User: The target is a phage-associated protein of the BcepMu gp16 family, from Pseudomonadota, possibly just one domain of it: MKTEKLRTREQVLSDFKRKGISLASWSKKNGFSPVTVFQVLNGTNSCSRGVGHKIAVTLRIKEGEIVE

The starting binder is an antibody Fv: VH: QVQLQESGPGLVKPSETLSLTCTVSGGSISTSFLEWGWIRQPPGKGLEWIGSIFSSGLTYYNPSLKSRVTISVDTSKNQFSLKMNSMTAADTAVYYCARLRWVFDFETGDFLGPSIDYWGQGTLVTVSS VL: QSALTQPPSVSGAPGQRVAISCTGSSANIGADNYVHWYQQLPRTAPKLLIYGNSNRPSGVPDRFSGSQSGTSASLVITGLQPEDEADYFCQSDDSSTRSTVFGTGTKVTVL

A model of the two together, with the target as the first chain:
């Protein structure tokens, strides 16, 4: 069985750099505000519920389900 | 005020390994949104990127040097290091350590890529018999 | 090699305007990678002059400005002063090699 490992926020930045993907482009593709994604990455968004939770799960920095 | 200071030998014999350490003062190496890097400049020539490291240990290397370069970090000493194997005369250069900072731009909604906002003074490394 | 191309030298009289080009490719500047500029005075380490194409760090005079278009970038110095005599380097990430590349460097001479 393969499960993807959780990433640190630094690994997310490194992956964007490695793949040549901008935060703005990634955010738009996934239907997120770039500012909210930044707040998840810098730790000012708690990521416990709502869009912050969805972002954190989508980035694989947090385990969880995206419901509703 | 953040300061970076390179230390290590100024003379290395051909085929041997260069080992340099950068000591960070006036700030923590574990600060978020930073990378810690090495750049070199042969005398009279331009700048060449060697690689960088996050405080987590995640590294990023110049692909042309990757086979012989290792960058490491020691957060307890507030230091990061460069090892470069198989040194040749072509590796004679001033070696700089550097701080790379990721800056978020609210206007574009993007990180502006890491720029080097602090440089060490540089240390000349000569490869000679 | 994936170095960004800069003119080897530019010159101007005090008070004049000079421009330094930084020419890359679709793999670096043209891949939505930002351009940064560094000034290196003789026998010193480089210092950050412009980041993110056009932003000046605190302490950099507004006579220095940067721009980017397509696969190229430009650094402009207006009101050229004797202390501006230095080497200038551009820098950008390169998506094809997944690394950082510097420009070839430009010597600015104040006449």
């Amino acid at each position: 069985m393969k499960t993807e490992k959780l990433r640190t926020r630094e690994q997310v930045l490194s992956d964007f750099k490695r793949k040549g993907i901008s935060l703005a482009s990634w955010s738009k593709k996934n239907g997120f505000s770039p500012v909210t994604v930044f707040q998840v990455l810098n730790g000012t968004n708690s990521c416990s519920r709502g869009v912050g939770h969805k972002i954190a799960v989508t980035l694989r920095i947090k385990e969880g389900e995206i419901v509703e | 005020q953040v300061q970076l200071q390179e230390s290590g030998p100024g003379l290395v014999k051909p085929s041997e390994t260069l080992s340099l350490t950068c000591t960070v003062s006036g700030g923590s190496i574990s600060t978020s949104f930073l990378e810690w890097g090495w750049i070199r400049q042969p005398p009279g020539k331009g700048l060449e990127w060697i690689g960088s490291i996050f405080s987590s240990g995640l590294t990023y290397y110049n692909p042309s040097l990757k086979s012989r370069v290792t960058i490491s970090v020691d957060t307890s000493k507030n230091q990061f290091s460069l090892k470069m194997n198989s040194m040749t005369a072509a590796d004679t250069a001033v070696y700089y350590c550097a701080r790379l900072r990721w800056v978020f731009d609210f206007e574009t909604g993007d990180f502006l890529g890491p720029s080097i906002d602090y440089w060490g003074q540089g240390t000349l490394v000569t490869v000679s018999s | 090699q994936s170095a960004l191309t800069q003119p080897p030298s530019v010159s101007g009289a005090p008070g004049q305007r000079v421009a330094i080009s930084c020419t890359g490719s679709s793999a670096n500047i043209g891949a939505d990678n930002y351009v940064h500029w560094y000034q290196q005075l003789p026998r010193t380490a480089p210092k950050l002059l412009i980041y993110g194409n056009s932003n000046r760090p605190s302490g950099v005079p507004d006579r220095f400005s940067g721009s980017q278009s397509g696969t190229s970038a430009s650094l402009v110095i207006t009101g050229l002063q004797p202390e501006d005599e230095a080497d200038y380097f551009c820098q950008s990430d390169d998506s094809s090699t997944r690394s950082t590349v510097f420009g070839t460097g430009t010597k600015v001479t104040v006449l």

How does it sit on the target?

Advisor: Mostly through its heavy chain. Heavy F33, W102, F104, F106 and F111 cover a largely hydrophobic patch that includes target L13, L23, V35 and F38. Heavy E35 forms a salt bridge with target K17, and heavy S55 and S56 hydrogen-bond to target E10. Numbering is sequential along each chain. All structures and binding effects here are computed, not measured.

User: With that design as the baseline, what does heavy F106N do?

Advisor: F106 rests against target V35 and F38, and the variant ranks worse. It has no reliable pose, but a small polar amide is probably a poor substitute for a ring on this nonpolar surface.

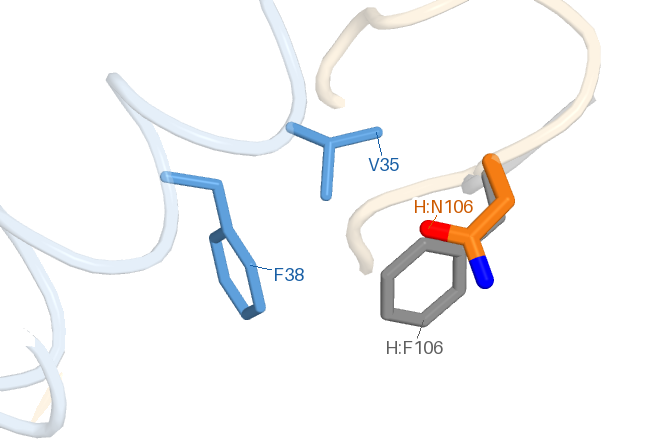
Heavy F106N near target V35 and F38, with the old side chain gray, the new one orange and target residues blue. The close-ups each come from a single predicted structure, whose polar contacts are dashed; only those that persist from model to model count as bonds in the text.

User: What about light D32G?

Advisor: D32, in CDR-L1, has no lasting contact with the target. Predicted binding is unchanged, so the baseline stays. Glycine makes no steady contact either. Heavy F54 loses target S14 and some hydrogen bonds to target E10 disappear, at no apparent cost.

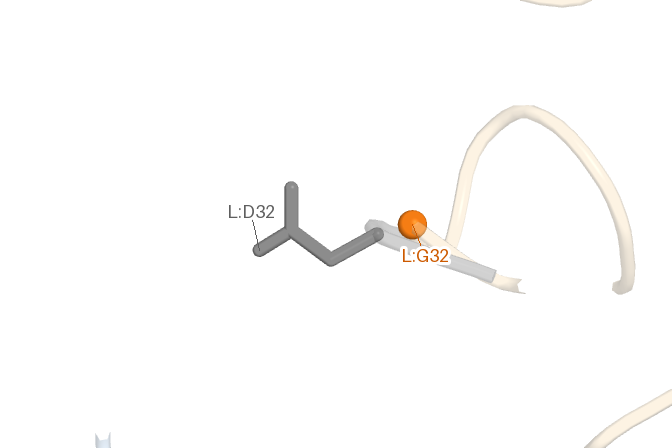
Light D32G, with no target residue close enough to draw.

User: And heavy Y60P with heavy F111W?

Advisor: Y60 lies against target R18, and F111 against target L13, L23 and F38. The pair ranks far worse and yields no dependable pose. Proline may distort CDR-H2, or tryptophan may crowd the patch; the effects cannot be separated.

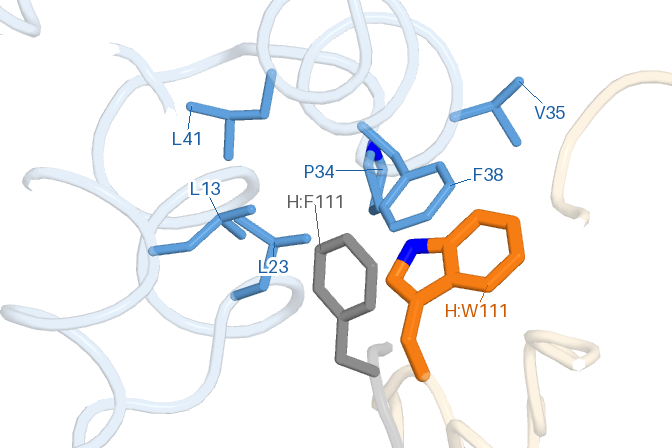
Heavy F111W among target L13, L23, V35 and F38.

User: How do heavy L58I, F104P and F111Y fare together?

Advisor: L58 touches target Q11 and S14, while F104 and F111 share target L23 and F38. Predicted binding is reduced, and the pose is uncertain. Proline removes a ring and constrains CDR-H3, and tyrosine brings a hydroxyl to a greasy surface, though isoleucine could also contribute.

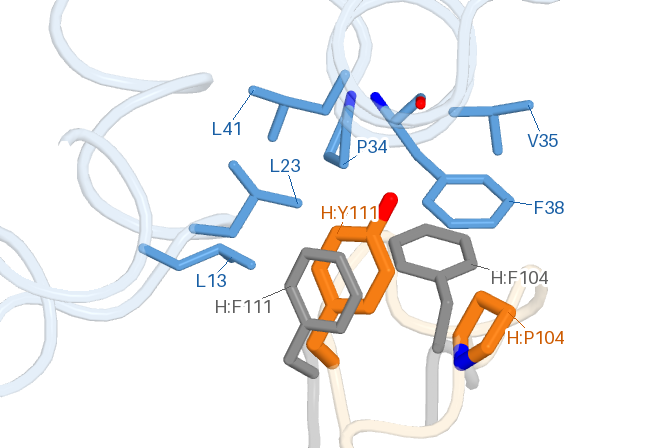
Heavy F111Y and F104P, laid onto the earlier design's pose, near target L13, L23, V35 and F38.

User: What happens with heavy S55T and F104L?

Advisor: S55 hydrogen-bonds to target E10, and F104 covers target L23, V35 and F38. This variant ranks lower, with no trustworthy pose. Both mutations preserve the general chemistry, so shape may matter at one or both sites.

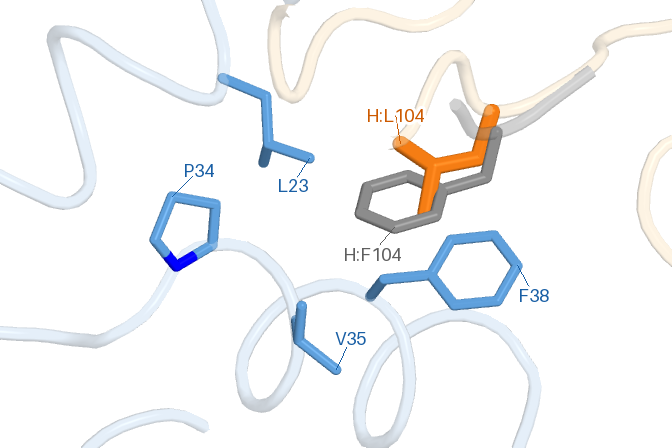
Heavy F104L beside target L23, P34, V35 and F38.

User: What about heavy W102K, F104W and D110S?

Advisor: W102 contacts target L13 and K17, F104 sits on the hydrophobic patch, and D110 hydrogen-bonds to the backbone of target L23. The combination is predicted to be very damaging. No clear pose emerges, but lysine could repel K17, the larger ring may not fit, and serine may fall short of the backbone.

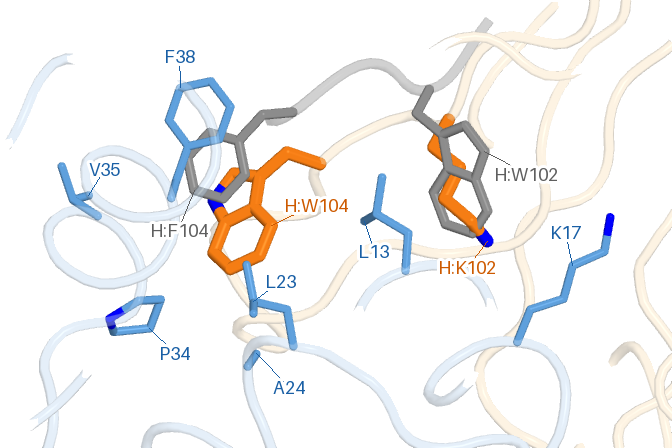
Heavy F104W and W102K, laid onto the earlier design's pose, near target L13, K17, L23 and F38.

User: And heavy F106L and D110E with light R98D?

Advisor: Heavy F106 touches target V35 and F38, heavy D110 meets target L23 and A24, and light R98 leans on target R18. The set is predicted to weaken binding and leaves the pose unresolved. An acid near R18 looks reasonable, but any benefit may be outweighed by losing the ring or lengthening the side chain at heavy 110.

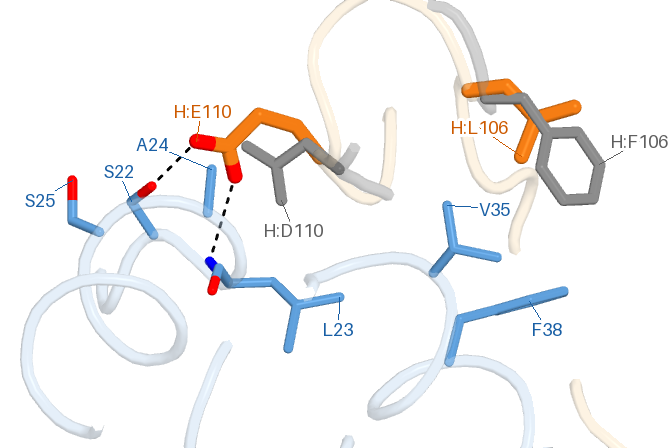
Heavy D110E and F106L near target L23, A24, V35 and F38.

User: What does heavy Y60E do?

Advisor: It replaces the tyrosine lying against target R18. The variant ranks better and becomes the baseline. E60 forms a salt bridge with target K17 and a hydrogen bond to target S14, so an acid likely suits this basic stretch of helix. Heavy D110 gains a backbone hydrogen bond to target A24, while heavy F54 loses S14 and heavy S55 loses E10.

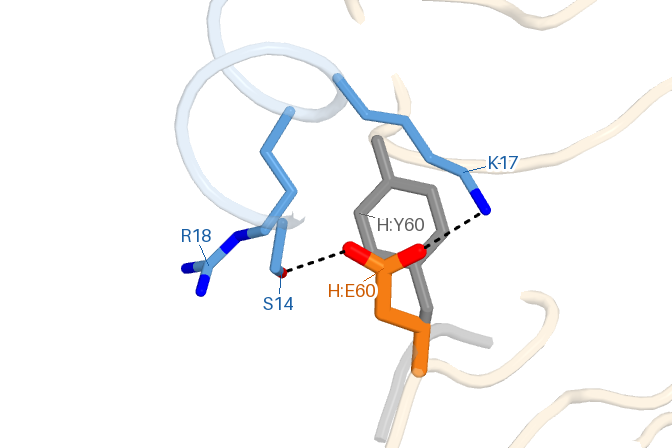
Heavy Y60E beside target S14, K17 and R18.

User: From there, what about heavy F54Y, F104W and P114F?

Advisor: F54 touches target E10 and L13, F104 touches target V35 and F38, and P114 touches target K17. Predicted binding is sharply reduced, with no credible pose. Each mutation adds bulk, so crowding is plausible, and losing proline may also reshape CDR-H3.

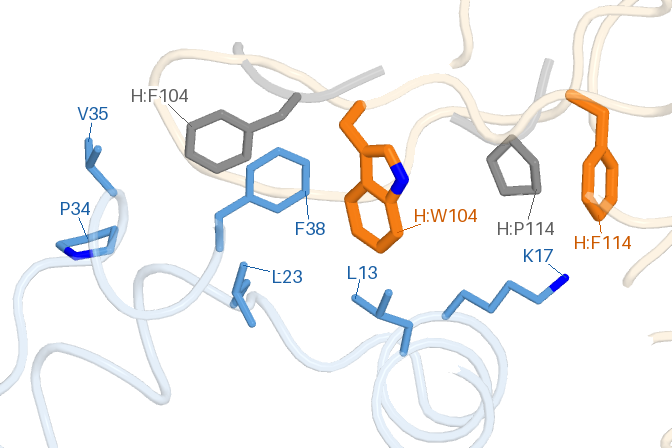
Heavy F104W and P114F near target L13, K17, V35 and F38.

User: And heavy F104V, F106S and D110S?

Advisor: Both phenylalanines cover target V35 and F38, and D110 hydrogen-bonds to the backbone of target L23 and A24. This variant ranks far lower. Its pose is undetermined, but shrinking all three probably strips CDR-H3 of both nonpolar and polar contact.

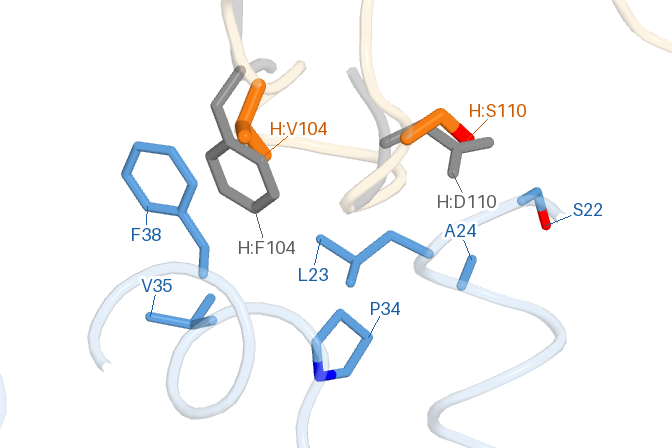
Heavy F104V and D110S near target L23, A24, V35 and F38.

User: How does heavy F33L do?

Advisor: F33, in CDR-H1, reaches target L13, F38, L41 and N42. Leucine ranks worse. It keeps the other contacts but misses L41, suggesting that it fills this site less fully. Heavy D110 also loses its hydrogen bond to target A24, although heavy F104 picks up target P34.

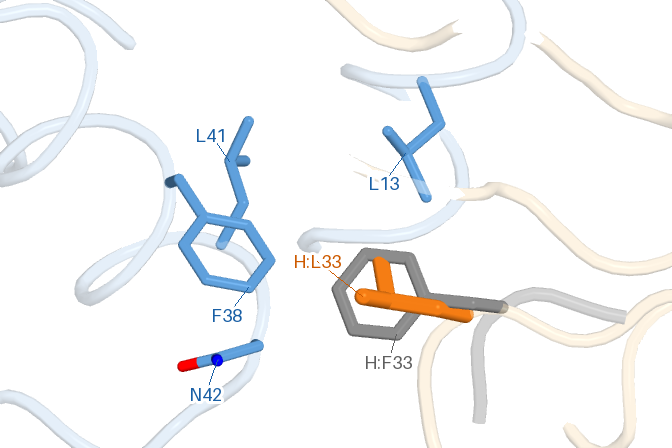
Heavy F33L among target L13, F38, L41 and N42.

User: What about heavy E60D?

Advisor: E60 bonds with target S14 and K17. The mutation is predicted to be tolerated, ranking about level, and the baseline keeps glutamate. Aspartate retains the K17 salt bridge without the S14 hydrogen bond, which suggests that charge matters most here.

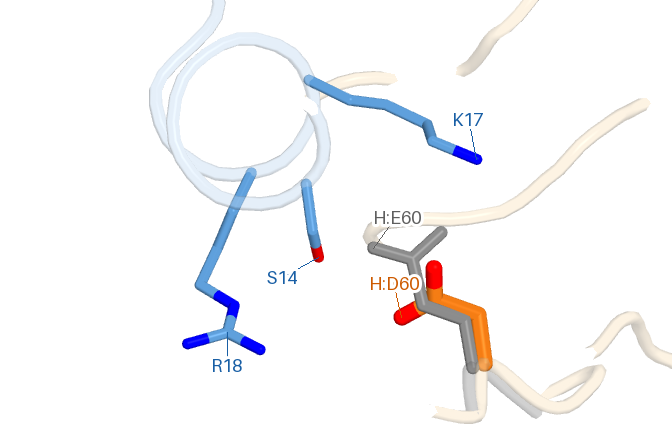
Heavy E60D beside target S14, K17 and R18.

User: What do heavy F33V, G109R and F111L do together?

Advisor: F33 and F111 both contact target L13 and F38, among others, while G109 only grazes target L23, A24 and P34. Predicted binding is improved, and all three mutations enter the baseline. R109 lies against P34, L111 keeps L23 and F38, and V33 retains only N42. Heavy S32 gains a hydrogen bond to the N42 backbone and heavy F104 gains P34, while heavy F106 loses F38. Arginine's reach may offset the smaller side chains, but this variant cannot assign credit.

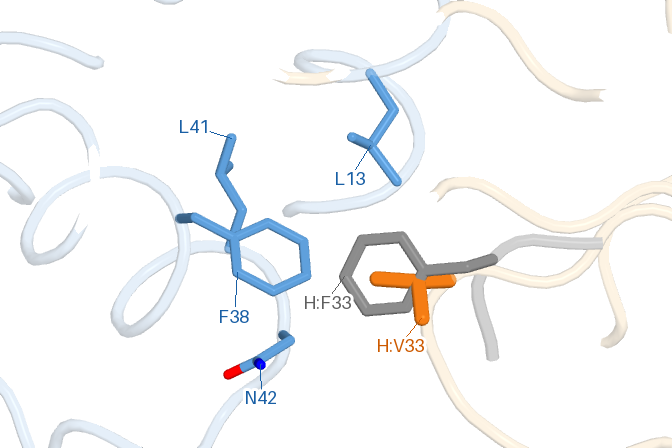
Heavy F33V near target L13, F38, L41 and N42.

User: And heavy L58W with D110T?

Advisor: L58 rests on target E10 and Q11, and D110 holds the backbone of target L23 and A24. The pair is predicted to weaken binding greatly. Without a reliable pose, the cause is open: tryptophan may be too large, or threonine may lose the aspartate's hydrogen bonds.

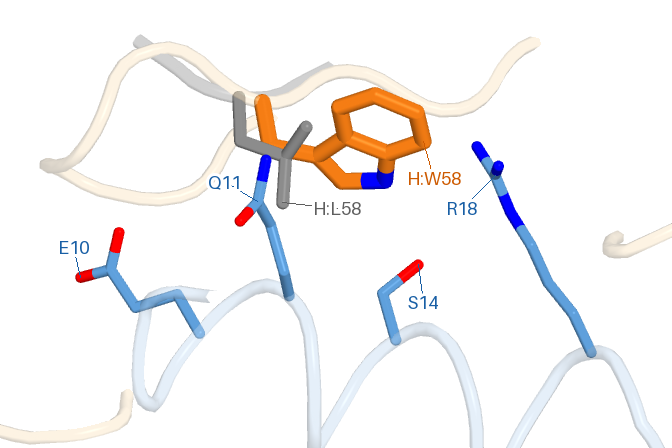
Heavy L58W, laid onto the earlier design's pose, near target E10, Q11, S14 and R18.

User: What about heavy V33L with light R98V?

Advisor: Heavy V33 touches only target N42, and light R98 sits against target R18, close to a like charge. The variant ranks higher and is the new baseline. L33 adds target L13 and F38, though heavy S32 loses its hydrogen bond to N42. V98 still touches R18, without the positive charge. Fuller packing, less repulsion or both could explain it. Leucine is replacing valine here, so this does not conflict with its ranking below phenylalanine earlier.

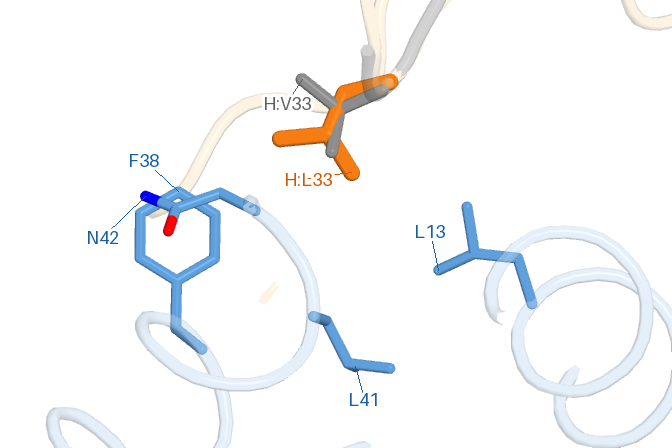
Heavy V33L among target L13, F38, L41 and N42.

User: What does heavy R109G do?

Advisor: In this baseline, R109 hydrogen-bonds to target S33 and lies against target P34. Reverting it ranks worse, so arginine stays. Glycine merely brushes target L23, A24 and P34. This isolates a predicted benefit of arginine, probably from its reach to S33 and P34.

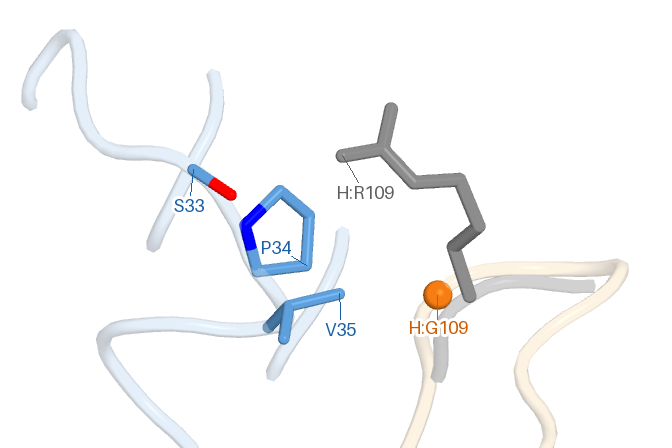
Heavy R109G near target S33, P34 and V35.

User: Which design is best overall?

Advisor: The one carrying heavy F33L, Y60E, G109R and F111L with light R98V: VH: QVQLQESGPGLVKPSETLSLTCTVSGGSISTSLLEWGWIRQPPGKGLEWIGSIFSSGLTEYNPSLKSRVTISVDTSKNQFSLKMNSMTAADTAVYYCARLRWVFDFETRDLLGPSIDYWGQGTLVTVSS VL: QSALTQPPSVSGAPGQRVAISCTGSSANIGADNYVHWYQQLPRTAPKLLIYGNSNRPSGVPDRFSGSQSGTSASLVITGLQPEDEADYFCQSDDSSTVSTVFGTGTKVTVL

It ranks far better than the start, and its predicted interface is moderately confident.

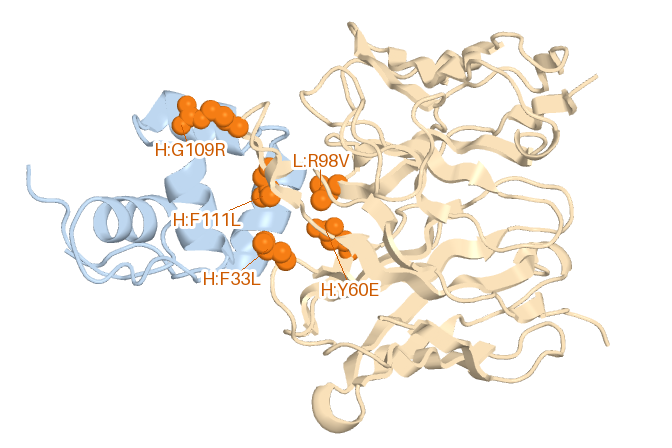
The final complex, target pale blue and binder pale orange, with side chains that differ from the start as orange spheres.

User: What does this target want from a binder?

Advisor: The predictions favor hydrophobic cover over target L13, L23, V35 and F38, supplied by heavy L33, W102, F104, F106 and L111. Phenylalanine outranks asparagine at heavy 106 and, in an earlier baseline, leucine at heavy 33.

Around that patch, they favor an acid at heavy 60, joining heavy E35 at target K17, and arginine at heavy 109 for target S33 and P34. Heavy D110 holds the backbone of target L23 and A24, and heavy F54, S56 and L58 meet target E10. A neutral residue at light 98 may suit target R18, though that mutation is never isolated.

The predictions argue against a small polar residue at heavy 106 and glycine at heavy 109. Replacing heavy F104 or D110, or introducing tryptophan or proline at the interface, also looks risky: every such variant ranks lower, although each carries other mutations too.